# Shaping a helical minibinder against an archaeal nucleotide-binding protein

The target is a nucleotide-binding protein from the archaeal order Methanomicrobiales, and the sequence used here may be a single domain of it.

Target sequence: MAPDRNGNPHRVVILLDTNALLIPSRSGVDIFTGLLEMVGAFEPVVPAEVVSELHGLAQGRGKSAAAARFGLTLTSRCRILPKRDEEVPVDEIISLHAGELNCPVLTNDRQLKERLFEEGVPVIVLRNQKRLELIRK

The binder has 75 residues and meets the target with two helices.

Starting binder: SEAELKKFERRLARFAKNSRQRIRQIEELVKELRRAIASGASEEEKEVIRKSIVAHIEFIKEAALSAIDKARKLN

Structure prediction before any mutation:
Amino acid sequence: MAPDRNGNPHRVVILLDTNALLIPSRSGVDIFTGLLEMVGAFEPVVPAEVVSELHGLAQGRGKSAAAARFGLTLTSRCRILPKRDEEVPVDEIISLHAGELNCPVLTNDRQLKERLFEEGVPVIVLRNQKRLELIRK
Amino acid sequence: SEAELKKFERRLARFAKNSRQRIRQIEELVKELRRAIASGASEEEKEVIRKSIVAHIEFIKEAALSAIDKARKLN
Repeated sequence: MAPDRNGNPHRVVILLDTNALLIPSRSGVDIFTGLLEMVGAFEPVVPAEVVSELHGLAQGRGKSAAAARFGLTLTSRCRILPKRDEEVPVDEIISLHAGELNCPVLTNDRQLKERLFEEGVPVIVLRNQKRLELIRK
Repeated sequence: SEAELKKFERRLARFAKNSRQRIRQIEELVKELRRAIASGASEEEKEVIRKSIVAHIEFIKEAALSAIDKARKLN
């Protein structure tokens, strides 16, 4: 089942950060299937800054770069959010988008999770390397 | 403190705005489900729509619980 190609504004929107896009390579979990099971029809979105971060990570060698290259292939299934003018760290970019879109964020990054909790943004995590869960602070 | 109360007021306004948006999205998803039923859609197609409706409600619930937790700590 593919994400909605036309961008249905009534479906759950889920923002994927860099960490989330590395999950399939690192854990073998298909995050799109997992999200479909959890929230039903949804629209995955990725900030342009996250795509840039993946490009940077993909230029090296080894497992980390290979995971980033796979993550980049996953972004073709996502709506890419336009680059923002603010010159702030990627974590803050993610928080700004999530607030404006009124959407949860999929991430296992501890620091980003803490920021999102403080701002009241829902967070989805990979638990036990097997299952996506909506967590509450 | 006045600063904590103002911060809570802003958070409550955001909660109300976000919840109203989700309710509108739920209403449209219900229309989508109605059309799917009328067109004889498969159980799998209908279940995907139902899960999306439930997900929006779950997000409203989690936001409300967060607001309750913040309200209990006002000083």

The site centres on a nonpolar patch formed by the target's V12, P104, P122 and L134. Around it lie the loop from N8 to R11, the stretch from L36 to A41, N102, a helical segment from F117 to E119, and the C-terminal R136 and K137. In the starting design, the binder's helix 1 runs past target E118, N102 and H10, while helix 2 crosses from target G40 over the patch to R136.

All structures and effects on binding described here are computed from predicted models of the complex, and none is measured. Each variant is made from, and compared with, the best design up to that point, called the baseline.

## The rim of the site

Does L65M cost anything in predicted binding to the target?

No, predicted binding holds. The binder's L65, on helix 2, rests against target R136, whereas methionine only grazes it. Binder Q25 also loses its hydrogen bond to the backbone of target P9. Snug nonpolar packing at position 65 seems to contribute little, and the baseline keeps leucine.

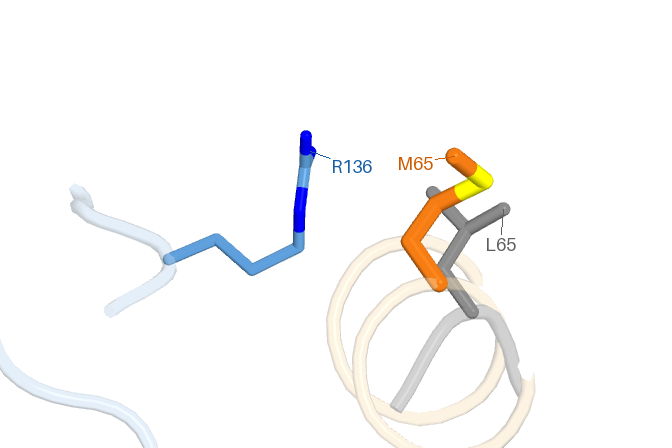
L65M beside target R136, with the old side chain in gray, the new one in orange and target residues in blue, as in every close-up. These views use one predicted model apiece and draw its polar contacts as dashes; the text counts only contacts that most of the models share.

Does N18L leave predicted binding unchanged?

No, it goes down. The binder's N18, on helix 1, lies against target N102 and hydrogen-bonds to it through its own backbone. Leucine keeps the packing but loses the bond. On helix 2, binder K51 and S52 lose hydrogen bonds to the backbone of target E37 and V39. Since leucine has the same backbone as asparagine, these losses suggest that its side chain shifts how the binder sits. N18 stays.

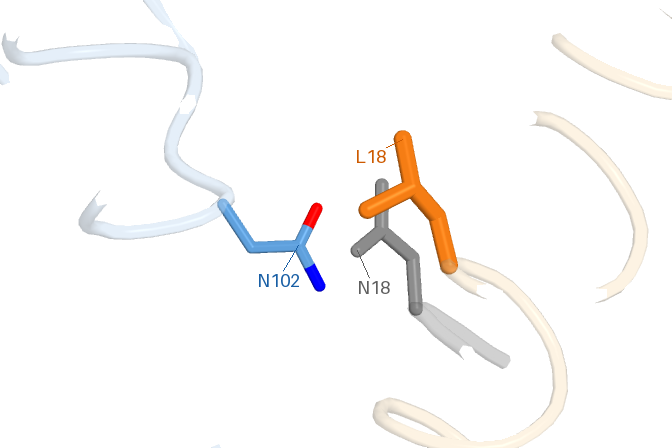
N18L next to target N102.

Does Q21L weaken or strengthen the binder's modelled grip?

It weakens it. Binder Q21, a turn further along helix 1, hydrogen-bonds to target N102. Leucine has no polar group to offer and hardly reaches that residue, and the backbone bond from binder N18 to N102 goes too. A new salt bridge between binder D69 and target R136 does not make up the difference. The amide of N102 appears to prefer polar neighbours, and Q21 is retained.

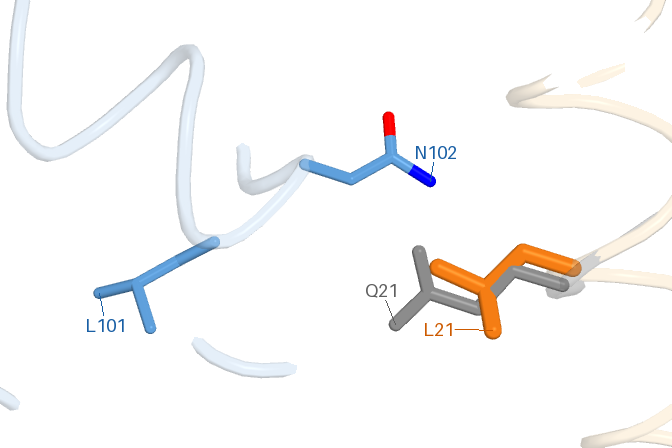
Q21L with target L101 and N102.

Is the E32N variant predicted to bind better or worse than the baseline?

Worse. Binder E32, on helix 1, forms a hydrogen bond with target N8 and a salt bridge with target R11. The shorter, neutral asparagine only skims target N8, P9 and H10, and binder Q25 loses its bond to the P9 backbone.

Elsewhere, binder R11 meets target E119 and binder K70 pairs with target E118, but binder K61 comes close to the like charge of target R136. Lost reach or lost charge could explain the drop, and this variant alone cannot separate them. E32 remains.

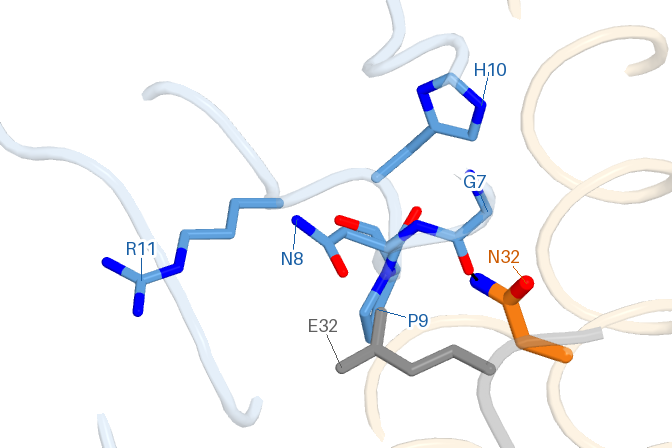
E32N beside the target loop from G7 to R11.

## Helix 2 across the site

Would you expect S52D and E62D together to help the binder engage the target?

No, they are predicted to hinder it severely, and the model cannot place the variant with confidence. In the baseline, binder S52 sits close to the target's main chain, hydrogen-bonding to the backbone of V39 and A41, while binder E62 forms a salt bridge with target R136.

Aspartate at 52 may force a negative charge against backbone carbonyls, and aspartate at 62 shortens the side chain that reaches the arginine. Either change or both could be responsible, and neither is kept.

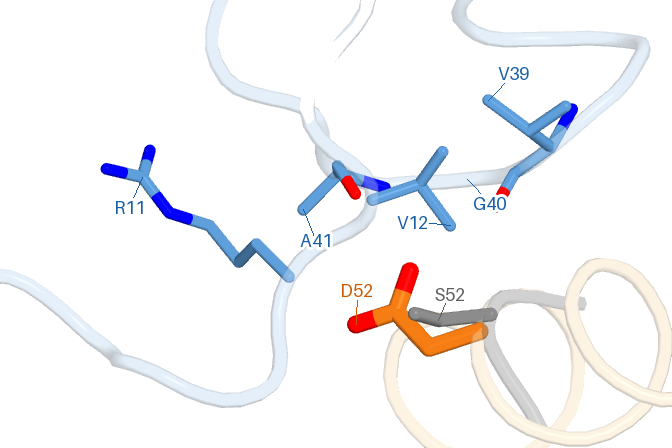
S52D among target R11, V12, V39, G40 and A41.

Should E62A be a priority when choosing which binders to make?

Yes, predicted binding rises by a wide margin. The binder gives up its salt bridge from position 62 to target R136, and alanine settles against target P122 instead. Further along helix 2, binder S66 and D69 now lie against target F117, with S66 also hydrogen-bonding to its backbone. Binder Q25 loses its bond to the backbone of target P9.

The likely explanation is that a small nonpolar side chain lets this end of the helix seat against the target, which is worth more than the salt bridge. The E62A variant becomes the baseline.

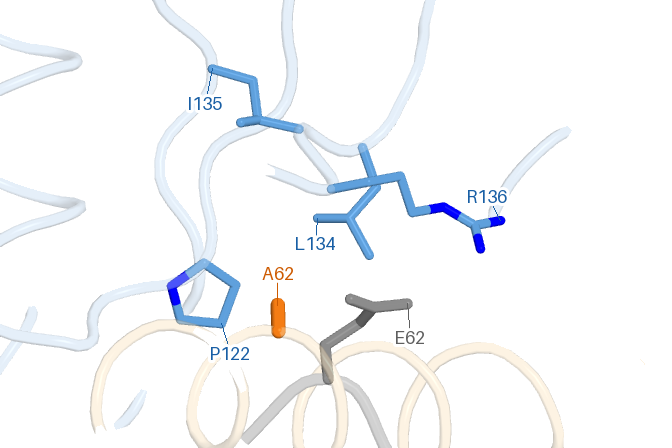
E62A with target P122, L134, I135 and R136.

## Helix 1 and its polar partners

Does combining R11A with E28T cost any predicted binding?

No, it stays about level. Binder R11 hydrogen-bonds to the backbone of target E118, and alanine makes no lasting contact there. Binder E28 leans on target H10, which threonine scarcely reaches.

Other residues may compensate: binder K7 forms a salt bridge with target E118, binder R14 bonds to the backbone of target E119, and binder A62 adds contact with target L134. Neither original side chain looks essential, but with no gain the baseline is unchanged.

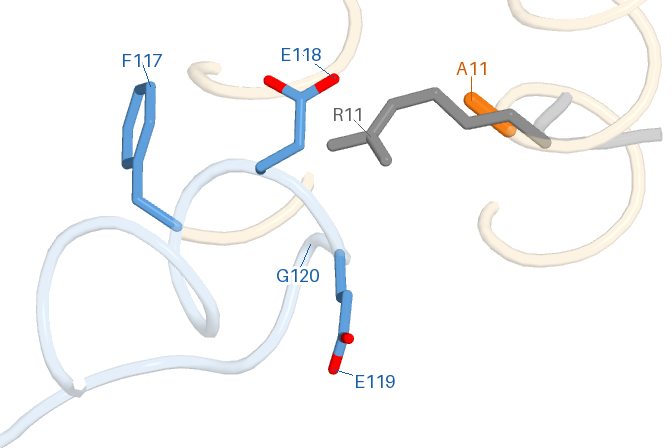
The binder's R11A opposite target F117, E118, E119 and G120.

Does R22V leave predicted binding where it is?

No, it falls sharply, and no reliable bound arrangement emerges. Binder R22, on helix 1, lies along target N102 and hydrogen-bonds to its backbone. Valine is short, has no side-chain donor and branches at the beta carbon, which suits helices less well. It probably cannot replace that long polar contact, so R22 stays.

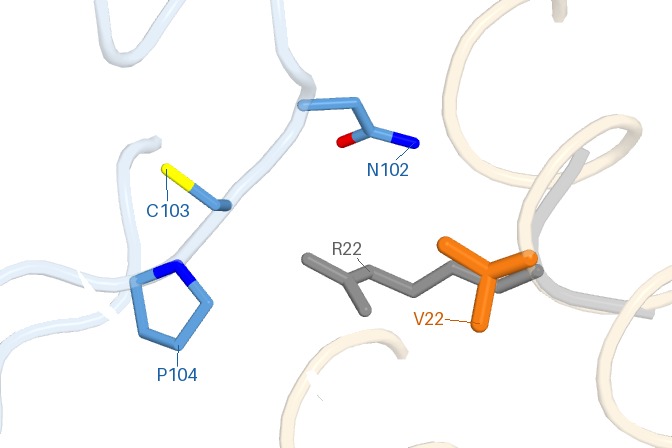
R22V laid onto the baseline's pose, near target N102, C103 and P104.

## The nonpolar patch and its borders

Does A62G loosen or tighten the predicted grip on the target?

It loosens it greatly. Binder A62 touches target P122 with its methyl group, while glycine holds no steady contact. Binder S66 and D69 also come away from target F117. New links from binder K7 to target E118 and from binder R11 to the backbone of target F117 do not rescue the variant.

Small size alone is apparently not enough. The methyl group probably both fills space and steadies a helix that glycine makes more flexible. Alanine is kept.

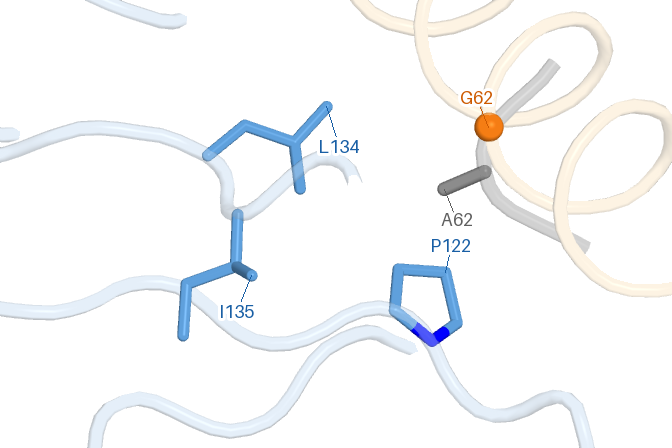
A62G facing target P122, L134 and I135.

Would the A62D variant be expected to bind better or worse than the baseline?

Worse. Aspartate trades the binder's contact with target P122 for packing on L134 and R136, and it restores a salt bridge to that arginine. On helix 1, binder N18 and Q25 gain hydrogen bonds to target N102 and the P9 backbone. However, binder S66 leaves target F117, and binder S52 loses a bond to the backbone of target V39.

Both acidic residues at position 62 pair with R136, and both trail alanine. Close seating against P122 and F117 seems to matter more, and A62 stays.

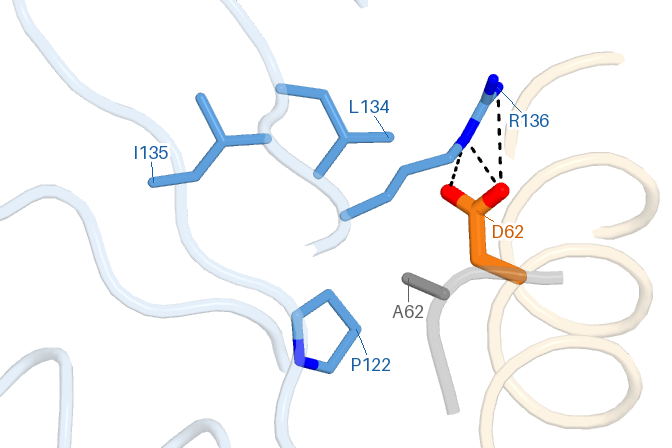
A62D with target P122, L134, I135 and R136.

Should A55I together with A63Y help the binder engage in the model?

No, engagement is predicted to suffer badly, with no trustworthy placement of the binder. Both positions are on helix 2, where A55 rests on target V39 and A63 just brushes target G120. Larger side chains may prop the helix away from a surface it needs to lie close to. The pair does not reveal which mutation does the damage, and both alanines remain.

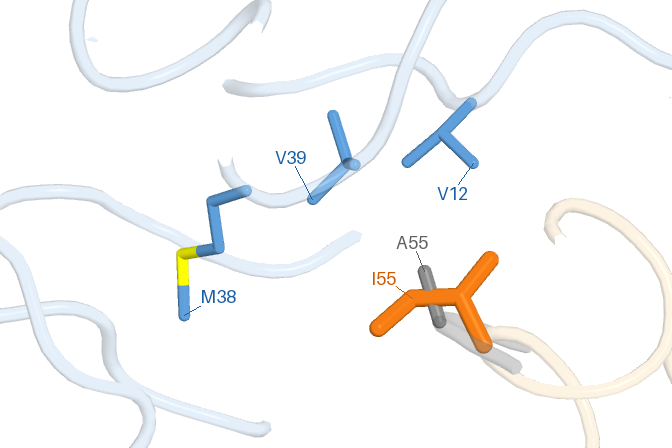
A55I near target V12, M38 and V39.

Is F59L worth prioritizing on its predicted binding?

No, predicted binding falls. Binder F59 sits in the middle of the patch, against target V12, P104, P122 and L134. Leucine touches the same residues, but its neighbours slip: binder A62 leaves target P122, and binder S52 and S66 lose hydrogen bonds to the backbone of target V39 and F117. Binder K7 gains a salt bridge to target E118.

The broad aromatic ring probably fills the patch more fully and sets the helix in position for the surrounding contacts. F59 is retained.

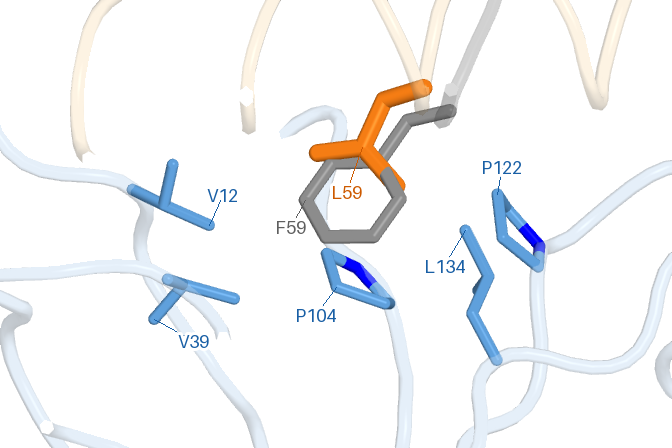
F59L against target V12, V39, P104, P122 and L134.

Does V48S cost the binder any predicted binding?

No, it gains some. Binder V48, early in helix 2, packs against target G40 and A41. Serine replaces that packing with a hydrogen bond to the A41 backbone, and binder K51 gains contact with target V39. With such small side chains, this turn of the target leaves its main chain accessible, which plausibly suits a hydroxyl better than a nonpolar branch. V48S joins E62A in the baseline.

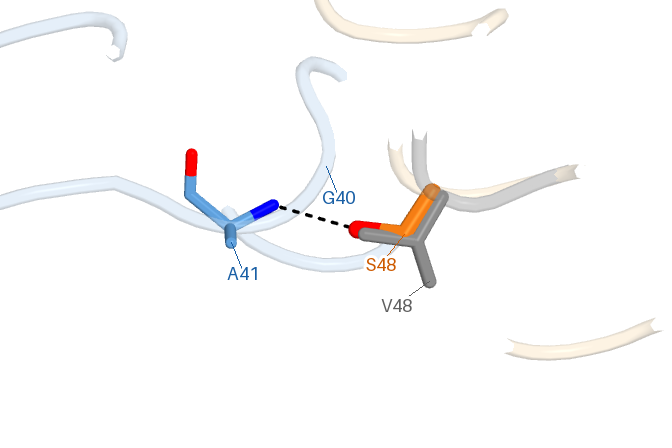
V48S beside target G40 and A41.

## The loop around target H10

Does E32Q leave computed binding unchanged?

Yes, essentially. In this baseline, binder E32 hydrogen-bonds to target H10 and forms a salt bridge with target R11. Glutamine gives these up and bonds to target N8 instead.

Asparagine and glutamine both remove the charge, yet only the shorter one lowers the prediction. Although they are tested on different baselines, this suggests that polar reach matters more here than charge. The baseline keeps E32.

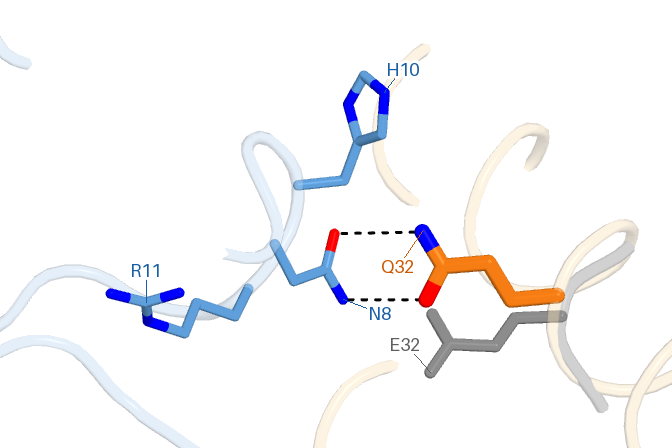
E32Q with target N8, H10 and R11.

Does E28N weaken or strengthen the modelled hold on the target?

Neither, it is about the same. Binder E28 packs against target H10, and asparagine keeps that contact while adding a hydrogen bond to the histidine. The bond brings no clear benefit, perhaps because water can satisfy these groups equally well. E28 stays.

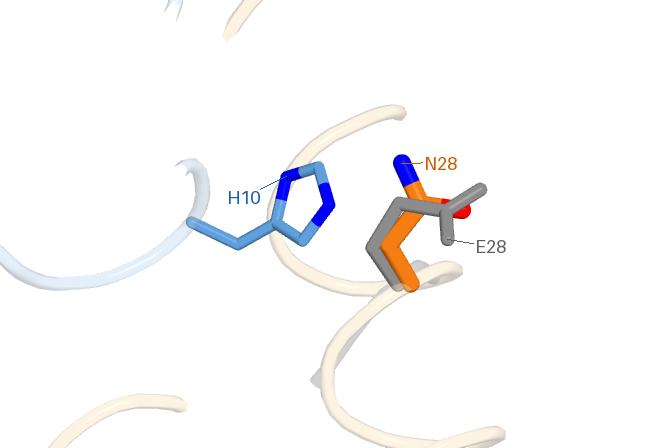
E28N next to target H10.

## From the target's C-terminus across to N102

Is a variant with K61E and L65D predicted to bind better or worse than the baseline?

Better. Binder K61 places a positive charge near target R136, and glutamate turns that likely repulsion into a salt bridge. Binder L65 only packs against R136, whereas aspartate forms a salt bridge with it, lies against target K137 and hydrogen-bonds to the K137 backbone.

Acidic side chains suit this basic tail, and from these positions they engage it while binder A62 stays on the patch. The gain belongs to the pair, since neither mutation is tested alone. Both enter the baseline.

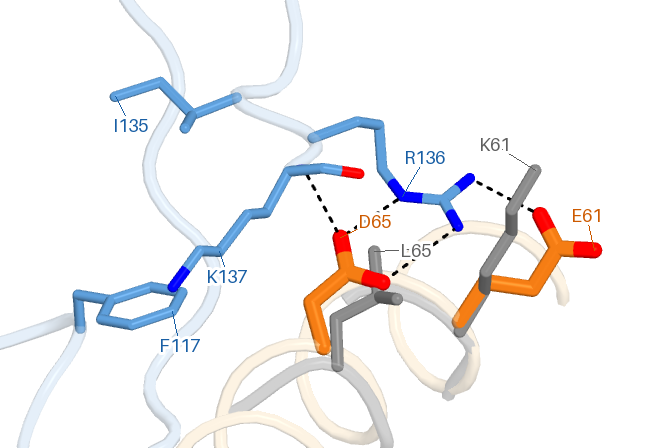
L65D and K61E with target F117, I135, R136 and K137.

Would you expect K51A plus F59I to improve engagement?

No, it is predicted to decline. Binder K51 lies across target E37, V39 and G40, forming a salt bridge with E37 and a hydrogen bond to its backbone. Alanine retains only faint contact with V39 and G40. Isoleucine at 59 still meets target V12, P104 and P122 but misses L134.

Binder S48 and S52 also lose their hydrogen bonds to the backbone of target A41 and V39, while binder K7 and R11 gain links to target E118 and the F117 backbone. The drop agrees with the F59L result, but it cannot be divided between the two mutations. Neither is adopted.

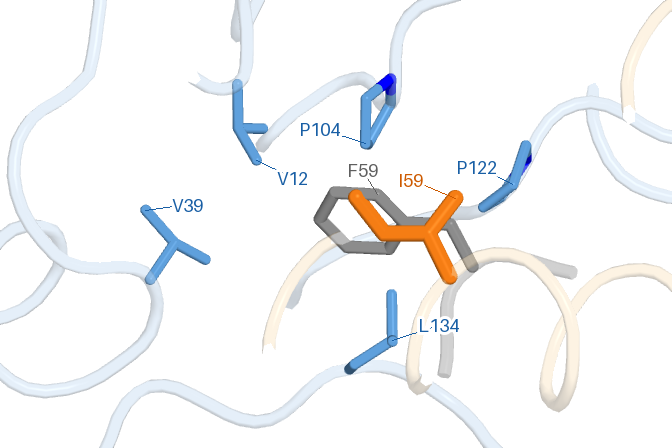
F59I against target V12, V39, P104, P122 and L134.

Should R22Y move up the list of binders to make?

No, predicted binding drops. Binder R22 now hydrogen-bonds to both the backbone and the side chain of target N102, as well as packing on it. Tyrosine keeps the packing and the backbone bond but loses the side-chain bond. Elsewhere, binder K51 leaves target V39 and binder R11 meets target E119. A rigid, uncharged ring may fit here less comfortably than a flexible basic chain, and R22 remains.

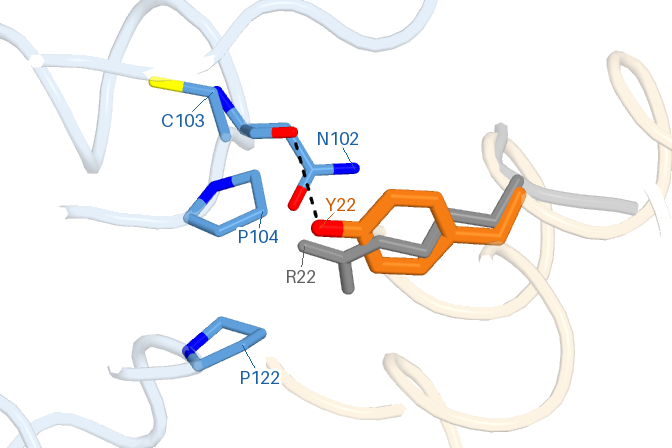
R22Y with target N102, C103, P104 and P122.

Does R22K cost anything in predicted binding?

No, it holds. Lysine packs on target N102 and bonds to its backbone, losing the same side-chain bond that tyrosine does. That loss alone is therefore unlikely to explain the tyrosine result. Across valine, tyrosine, lysine and arginine, the position seems to favor a long, flexible, positively charged donor. With no improvement, the baseline keeps arginine.

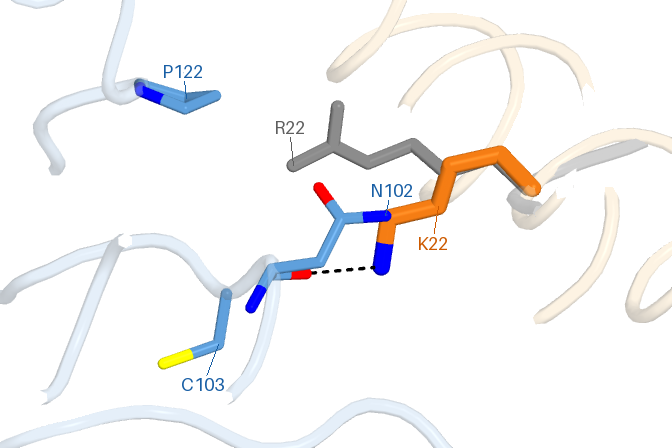
R22K with target N102, C103 and P122.

## What this target wants from a binder

The best design carries V48S, K61E, E62A and L65D. It is predicted to bind far better than the starting design, and its interface is modelled with confidence.

Final binder: SEAELKKFERRLARFAKNSRQRIRQIEELVKELRRAIASGASEEEKESIRKSIVAHIEFIEAAADSAIDKARKLN

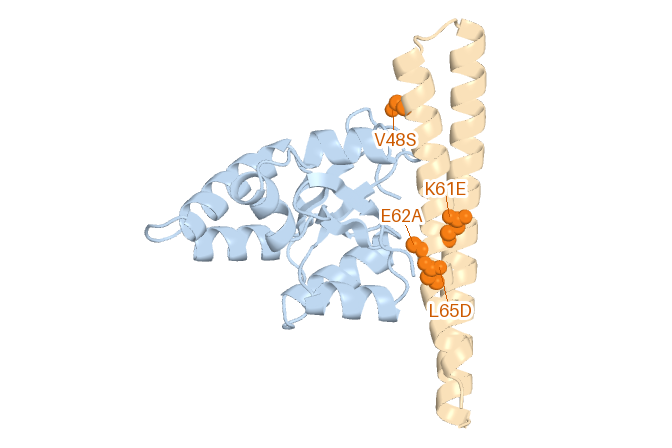
The whole final complex, with the target in pale blue, the binder in pale orange and the side chains that differ from the start as orange spheres.

The predictions favor a helix 2 that lies close against the target. Binder F59 supplies an aromatic ring for the patch of target V12, P104, P122 and L134. Beside it, alanine at 62 fits against P122 and L134 and appears to let binder S66 and D69 reach target F117. Earlier in the helix, serines at 48 and 52 bond to the target backbone at A41 and V39, with binder K51 pairing with target E37. Acidic residues at 61 and 65, taken together, suit target R136 and K137.

On helix 1, the predictions favor polar side chains around target N102: asparagine at 18, glutamine at 21, and arginine or lysine at 22. Position 32 does well with a long polar side chain, charged or not, while binder positions 11 and 28 tolerate the changes tried.

The predictions argue against leucine at 18 or 21, valine or tyrosine at 22, asparagine at 32, leucine at 59, and glycine or an acid at 62. They also disfavor the pairs S52D with E62D, A55I with A63Y, and K51A with F59I. Above all, they favor salt bridges at the rim that leave helix 2 seated on the patch.